# Mutating an antibody Fv against a putative bacterial acetyltransferase

The target is a putative bacterial GCN5-related N-acetyltransferase, possibly just one domain of it. The site spans helices, strands and loops, mixing many acidic residues with aromatic ones.

Target sequence: MVIPTTLCTQRLTLEPLTLADTQAIYTIAKERQSIEDFQYVARSVDDVKAWLEPSYHEPTQLVWVIRKQGQTIGLFEVCFEAEYSDLEDKVCRIGYFLDFRHHNQGYATEVLLAVRDWLFRDTDVERIEAGVTLRNIPSYRVLEKAGFIREKIVEGNWEWYGKFYDSAYYFLTKISIL

Starting Fv: VH: QVQLVQSGAEVKKPGSSVKVSCKASGGDSDTPGVSWVRQAPGQGLEWMGWIALTSGTTNYAQKFQGRVIITADESSNTAYMELNSLKSEDTAVYYCAKKEYEYIEKNNKKRIKTEDIWGQGTMVTVSS VL: DIVLTQTPLSLPVSLGDQASISCRSSQSHEDWPGYSQFHWYLQKPGQSPKLLIYKSSRRESGVPDRFSGSGSGTDFTLKISRVEAEDLGVYFCSQITRMGVMTFGAGTKLELK

Co-folded model of the target and the binder:
């Protein structure tokens, strides 16, 4: 089990989420472009709080806020498997989003590389997994730049406003990047 | 060992309200919260909402929005579910449920042991 | 709105039979920043539901290995290789979102012929 810590990149800081971050996340998530990118509708700050609250208390989930010079620009999450008895799972799942105003600056790749390296260096993780809708080309390009390999495509497994989307699932193993 | 103990059965008239309690005993700690689930006689399970015990943050099922109030008393480890404007179709067994996490050490590594815990259920009968 | 469809709703068996229960989600998607989890519960007469299989295929502590779960995406299956008397009851599939929202199937009653 991993204790969350602050991570630093060349330009960014990843700080463990607290409920004090709810307003900053709502400010990003309420934007129409963010709704399209994340496919989540936050009608109020309370929706974001309800969404974030279980993650903050869930010991198998790590959530960082991504900051540039003190400004919150997104989130990054790592979800570890919790087992009831003999935990030998060395697999985690990741997800992230960035404020669209900060896209195309290399920030997503920069954050992903830092978290990937930290997971393989400082935790027992041996395999990282991520899912993304197939139409989300920027997101899976970021995964590919970090060395992730597409494992499968699942047809029509994501619904958004009556339309069904295919998902691509990616993985990376510790051995793959040695 | 964590147990969830609920308040006793209740008989209510249409239009009234009921408040069911769920007390956690044994175990400890910073768990995510308590869910409320009901089951009408001979029917399936229906999620009503949940609450984070420490912050009081709630999330309600849309069907019950406006009729259900879920609260918690952190000092007594007790959650409450209040259902207002009762109708005959609200006759059901009401359950509380939670996950309990325990940090354990195995092979010189810290691990998480997870347990899914349900209360015994509270029968609420709505009849004239 | 997620709807879980269980089939069959009633499954008459003889002891020692194999049993298979299916659950299909109307919308198999995962809430960001996590994945929805699929679980199976058993409710015996007069008892609270008990977790049987979590995360689609993992047996809860004390669950016999004659129970197996499988599936991903929209389609999930619970199998019992040899039904015993203690296995009788109602089986519910469940999808639980990261936000703690629980959806349940209608249930499958496993009962003697």

Numbering runs sequentially along each chain, without an antibody numbering scheme. All structures and binding changes here are computed, not measured.

## Round 1: heavy-chain G33F

With heavy-chain G33F, the binder is predicted to bind the target more avidly. Glycine at this CDR-H1 position makes no lasting contact, whereas phenylalanine lies against target E53, P54 and H57. The ring probably covers unused helix surface, outweighing the lost hydrogen bond from heavy-chain T54 to H57. The mutation carries forward.

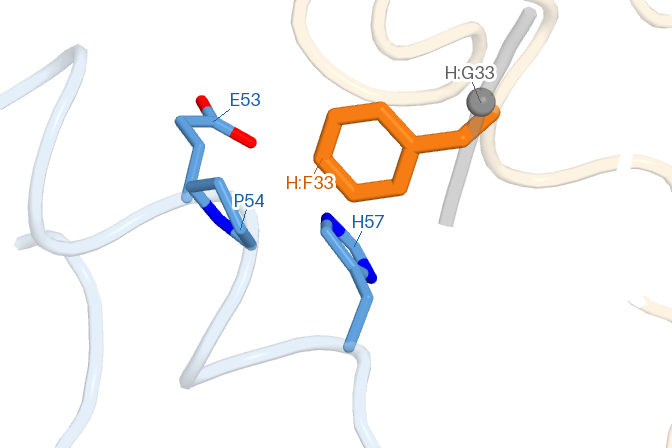
Heavy-chain G33F beside target E53, P54 and H57, with the old side chain gray, the new one orange and target residues blue. Only one of the repeated predictions is pictured each time, with dashes for its possible hydrogen bonds; some don't hold up in repeat predictions, and the text doesn't count them.

## Round 2: light-chain P33L and Y35R

Predicted binding after light-chain P33L and Y35R improves on the best design so far. In CDR-L1, proline touches target I94 and G95, while the longer leucine reaches E77, C79, R93 and I94, plausibly fitting these strands better. Position 35 trades C79 and R93 for Q61. Both mutations stay, though this round cannot separate their effects.

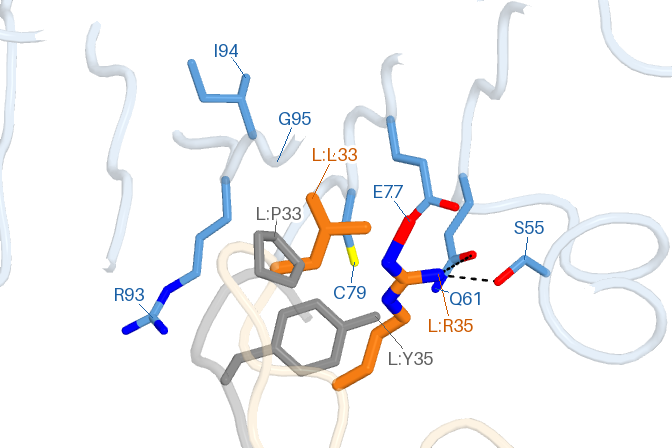
Light-chain P33L and Y35R among target Q61, E77, C79, R93, I94 and G95.

## Round 3: heavy-chain K110T and I112L

The modelled grip tightens with heavy-chain K110T and I112L. Both CDR-H3 positions leave target M1 as the binder shifts. T110 rests on target P59, while L112 contacts H57 and E58, hydrogen bonding to E58 through its backbone. Heavy-chain Y101 switches its hydrogen bond from E58 to the H57 backbone, and light-chain W32 gains target W158. This reseating may explain the gain, and both mutations are kept.

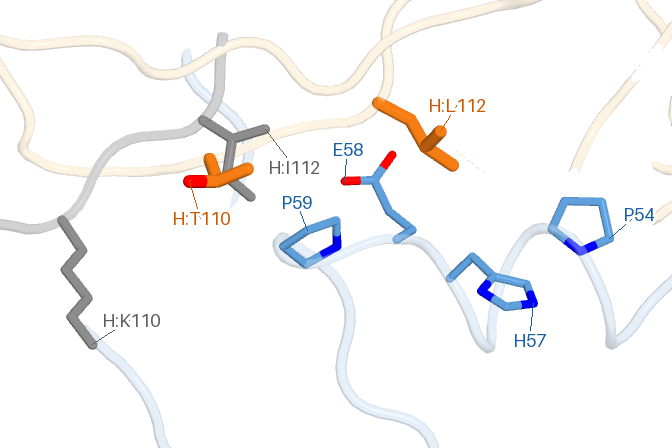
Heavy-chain K110T and I112L near target H57, E58 and P59, with the old binder laid onto the new pose.

## Round 4: heavy-chain A52G and light-chain L33K

For heavy-chain A52G with light-chain L33K, the prediction is a large loss of affinity. Beforehand, A52 in CDR-H2 touches target E53, and L33 touches R93 and I94. The variant cannot be placed reliably, so its contacts are unknown. Losing a methyl group or putting positive charge near R93 could each hurt. Neither mutation is kept.

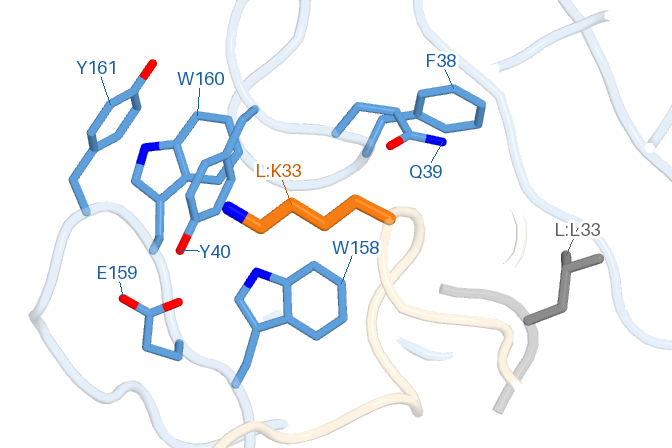
Light-chain L33K laid onto the earlier design's pose, near target F38, Y40, W158 and W160.

## Round 5: light-chain L33P

Reverting with light-chain L33P is predicted to be detrimental. Leucine's contacts with target R93 and I94 give way to a faint brush with E77. The binder shifts, and heavy-chain Y101, T110 and L112 lose contacts gained in round 3. Leucine stays, its reach apparently useful in its own right.

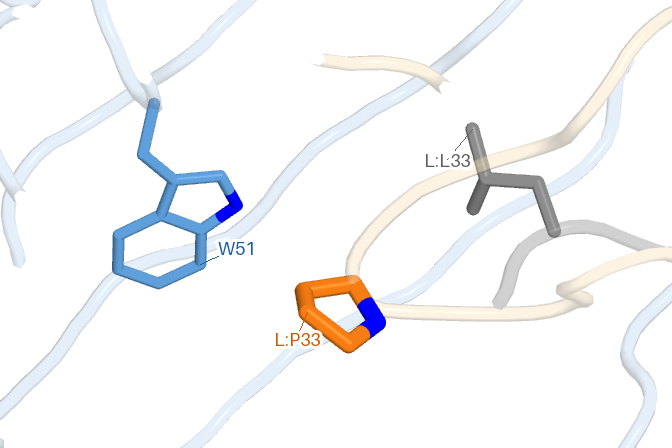
Light-chain L33P near target W51, with the old binder laid onto the new pose.

## Round 6: heavy-chain Y101N

With heavy-chain Y101N, the binder is expected to bind far less avidly. Tyrosine hydrogen bonds to the target H57 backbone and leans on P59, while asparagine only grazes P59. Although polar, it is probably too short to do either job. Heavy-chain L112 also loses target E58, and tyrosine is retained.

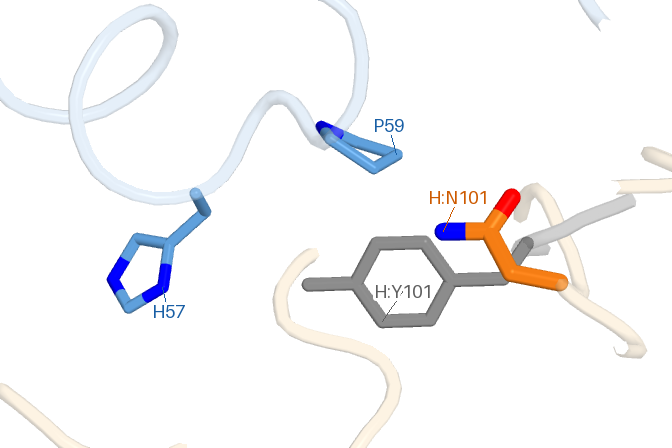
Heavy-chain Y101N beside target H57 and P59.

## Round 7: light-chain R35Y and R58N

Computed binding after light-chain R35Y and R58N is reduced. In the best design so far, R35 forms a salt bridge with target E81. Tyrosine contacts C79, E81 and R93 but cannot pair charges. Position 58, in CDR-L2, swaps a marginal contact with E81 for one with Y84, and the pose shifts. Removing two positive charges near acidic residues may be the cost. Both arginines stay.

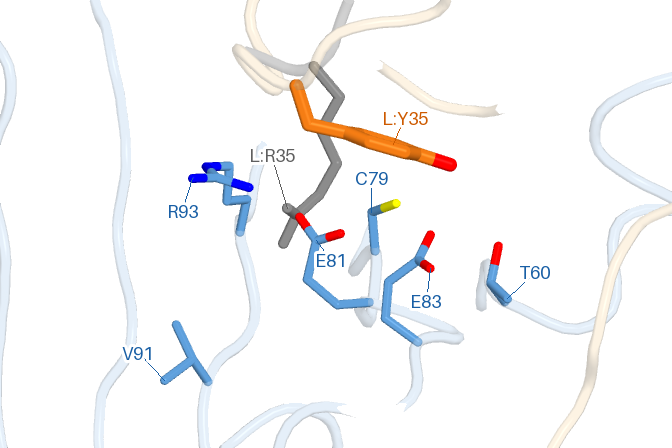
Light-chain R35Y among target C79, E81, E83 and R93.

## Round 8: heavy-chain L112Y and light-chain R58Y

The predicted grip loosens with heavy-chain L112Y and light-chain R58Y. Position 112 leaves target H57 and E58 for P59, T60 and E83, giving up its backbone hydrogen bond as the binder moves. The ring may be too bulky for leucine's spot, though position 58 also loses its slight contact with E81. The pair is dropped.

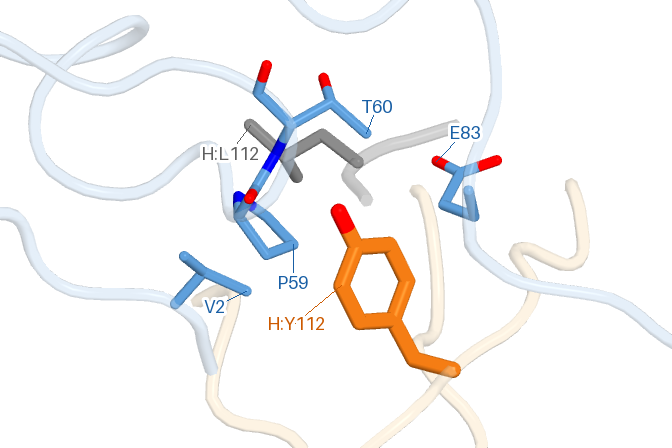
Heavy-chain L112Y near target P59, T60 and E83, with the old binder laid onto the new pose.

## Round 9: heavy-chain Y101F and K109D

Heavy-chain Y101F with K109D brings a large predicted loss of affinity. Phenylalanine keeps target P59 but lacks a hydroxyl, and the bond to H57 disappears. In the same loop, K109 pairs with target D89, whereas aspartate finds no stable partner and would likely be repelled. Either loss could drive the result, and neither mutation is kept.

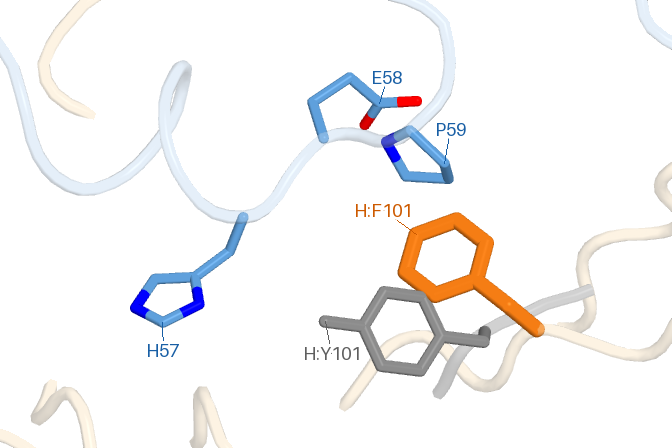
Heavy-chain Y101F beside target H57, E58 and P59.

## Round 10: heavy-chain N107D and light-chain R58N

The model rates heavy-chain N107D with light-chain R58N as strongly detrimental. N107 in CDR-H3 skims target A82, L87 and D89, while aspartate holds no contact. Position 58 drifts from the edge of E81 to that of E83, and the binder shifts. Such faint contacts explain little, but both mutations make the binder more negative beside acidic loops. Both are discarded.

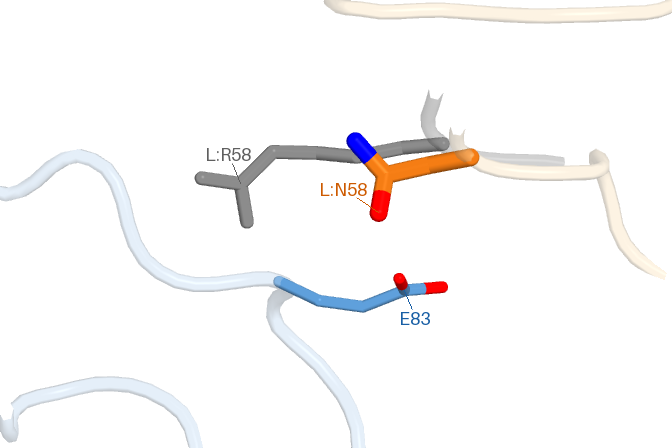
Light-chain R58N near target E83, with the old binder laid onto the new pose.

## Round 11: heavy-chain F33W and light-chain M99T

With heavy-chain F33W and light-chain M99T, the binder is predicted to bind less avidly. Tryptophan keeps target P54 and H57 but loses E53, and heavy-chain W50 comes off P54, suggesting crowding. Threonine in CDR-L3 still touches target W51, as methionine does, though the shorter side chain could contribute to the loss. The best design so far stands.

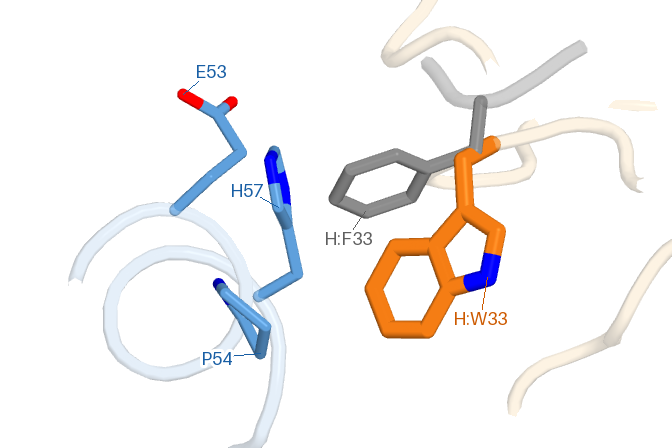
Heavy-chain F33W beside target E53, P54 and H57.

## Round 12: heavy-chain T110S and light-chain R35D

Predicted binding after heavy-chain T110S and light-chain R35D is sharply reduced. Serine lacks threonine's methyl group and loses target P59. Aspartate forfeits the E81 salt bridge and only brushes C79, and the pose shifts. Charge reversal beside E81 is a plausible cause, though it is not tested alone. Neither mutation carries forward.

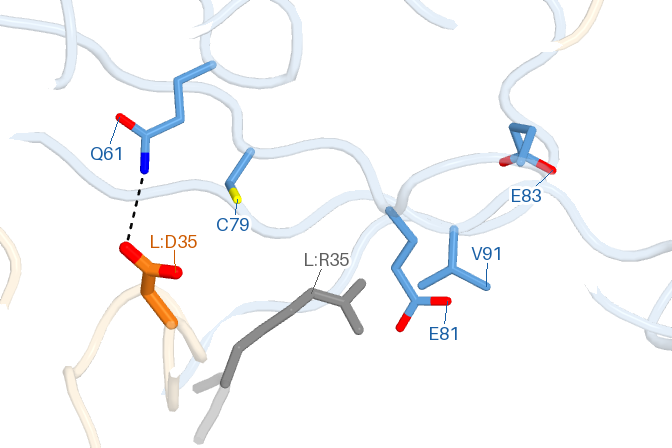
Light-chain R35D among target C79, E81 and E83.

## Round 13: light-chain R98I

The modelled grip of the light-chain R98I variant loosens greatly. Arginine in CDR-L3 hardly reaches target F38, while isoleucine sits against both F38 and W51, which looks like a good hydrophobic match. However, light-chain W32 loses target W158. That, or the missing positive charge, may outweigh the new contacts. Arginine stays.

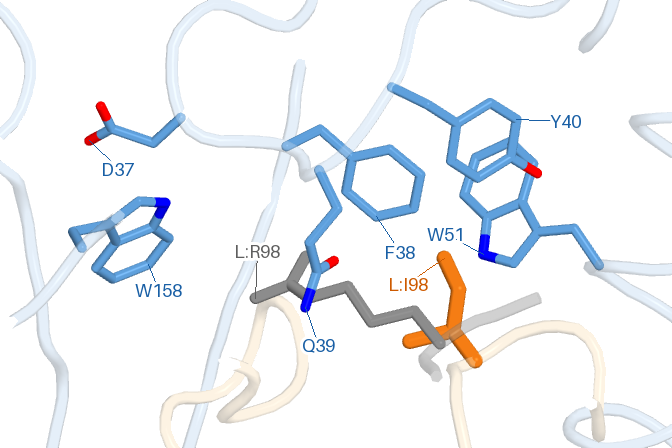
Light-chain R98I among target D37, F38, W51 and W158.

## Round 14: heavy-chain K106G

For heavy-chain K106G, the predicted outcome is a loss of affinity. Lysine only just meets target D86, and glycine has no lasting contact. The binder shifts, parting heavy-chain Y101 from the H57 backbone and T110 from P59. Lost charge or a floppier CDR-H3 could be responsible, and the mutation is dropped.

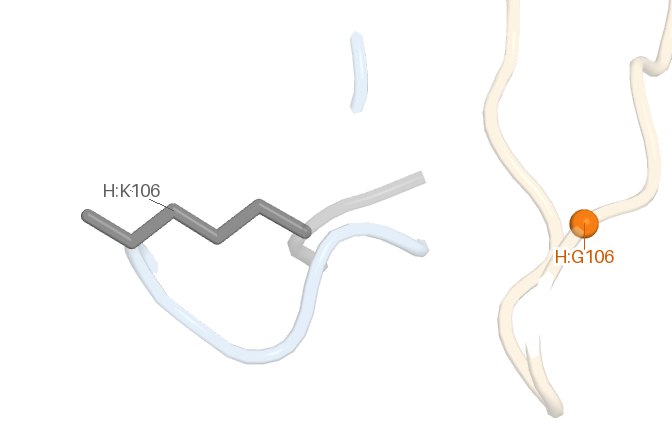
Heavy-chain K106G, with the old binder laid onto the new pose and no target residue close enough to draw.

## Round 15: heavy-chain N108G

Heavy-chain N108G is computed to be detrimental. Neither residue holds a target contact, so direct interactions cannot explain this. The binder shifts much as in round 14, suggesting that asparagine helps maintain the shape of CDR-H3. It is retained.

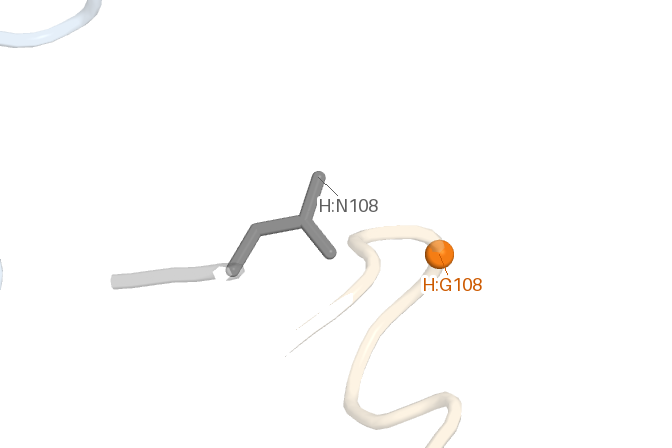
Heavy-chain N108G, with the old binder laid onto the new pose and no target residue close enough to draw.

## What this target wants from a binder

The best design overall comes from round 3, combining heavy-chain G33F, K110T and I112L with light-chain P33L and Y35R. Its interface is confidently modelled, and its predicted binding is far better than that of the starting Fv.

Final Fv: VH: QVQLVQSGAEVKKPGSSVKVSCKASGGDSDTPFVSWVRQAPGQGLEWMGWIALTSGTTNYAQKFQGRVIITADESSNTAYMELNSLKSEDTAVYYCAKKEYEYIEKNNKTRLKTEDIWGQGTMVTVSS VL: DIVLTQTPLSLPVSLGDQASISCRSSQSHEDWLGRSQFHWYLQKPGQSPKLLIYKSSRRESGVPDRFSGSGSGTDFTLKISRVEAEDLGVYFCSQITRMGVMTFGAGTKLELK

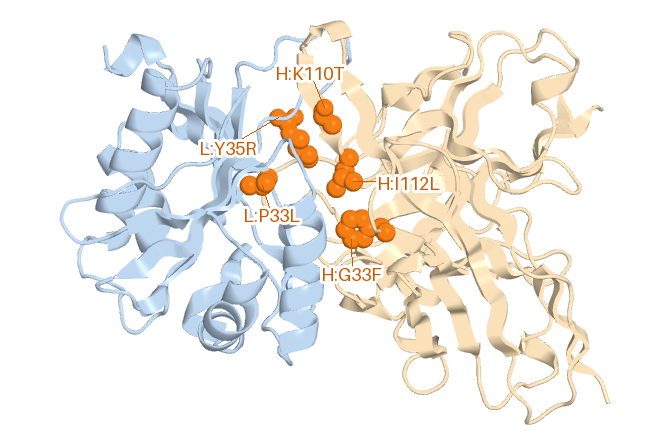
The final complex, with the target pale blue, the binder pale orange and side chains that differ from the start as orange spheres.

On the heavy chain, the predictions favor phenylalanine at 33 over target E53, P54 and H57, and tyrosine at 101 bridging the H57 backbone and P59. Compact T110 and L112 complete the hold on H57 through P59, although they are only tested in paired mutations. On the light chain, leucine at 33 is favored against target R93 and I94, beside W32, which contacts F38 and W158.

The models also lean toward positive side chains facing the acidic loops, with light-chain R35 and K55 at target E81 and heavy-chain K109 at D89. Every variant adding aspartate near these loops fares far worse, though each carries a second mutation.

The predictions argue against glycine at heavy-chain 106 or 108, isoleucine at light-chain 98 and, less certainly, larger side chains at heavy-chain 33 or 112. Many variants predicted to be weaker move CDR-H3 out of its round 3 position, so judge a new contact by what it displaces elsewhere.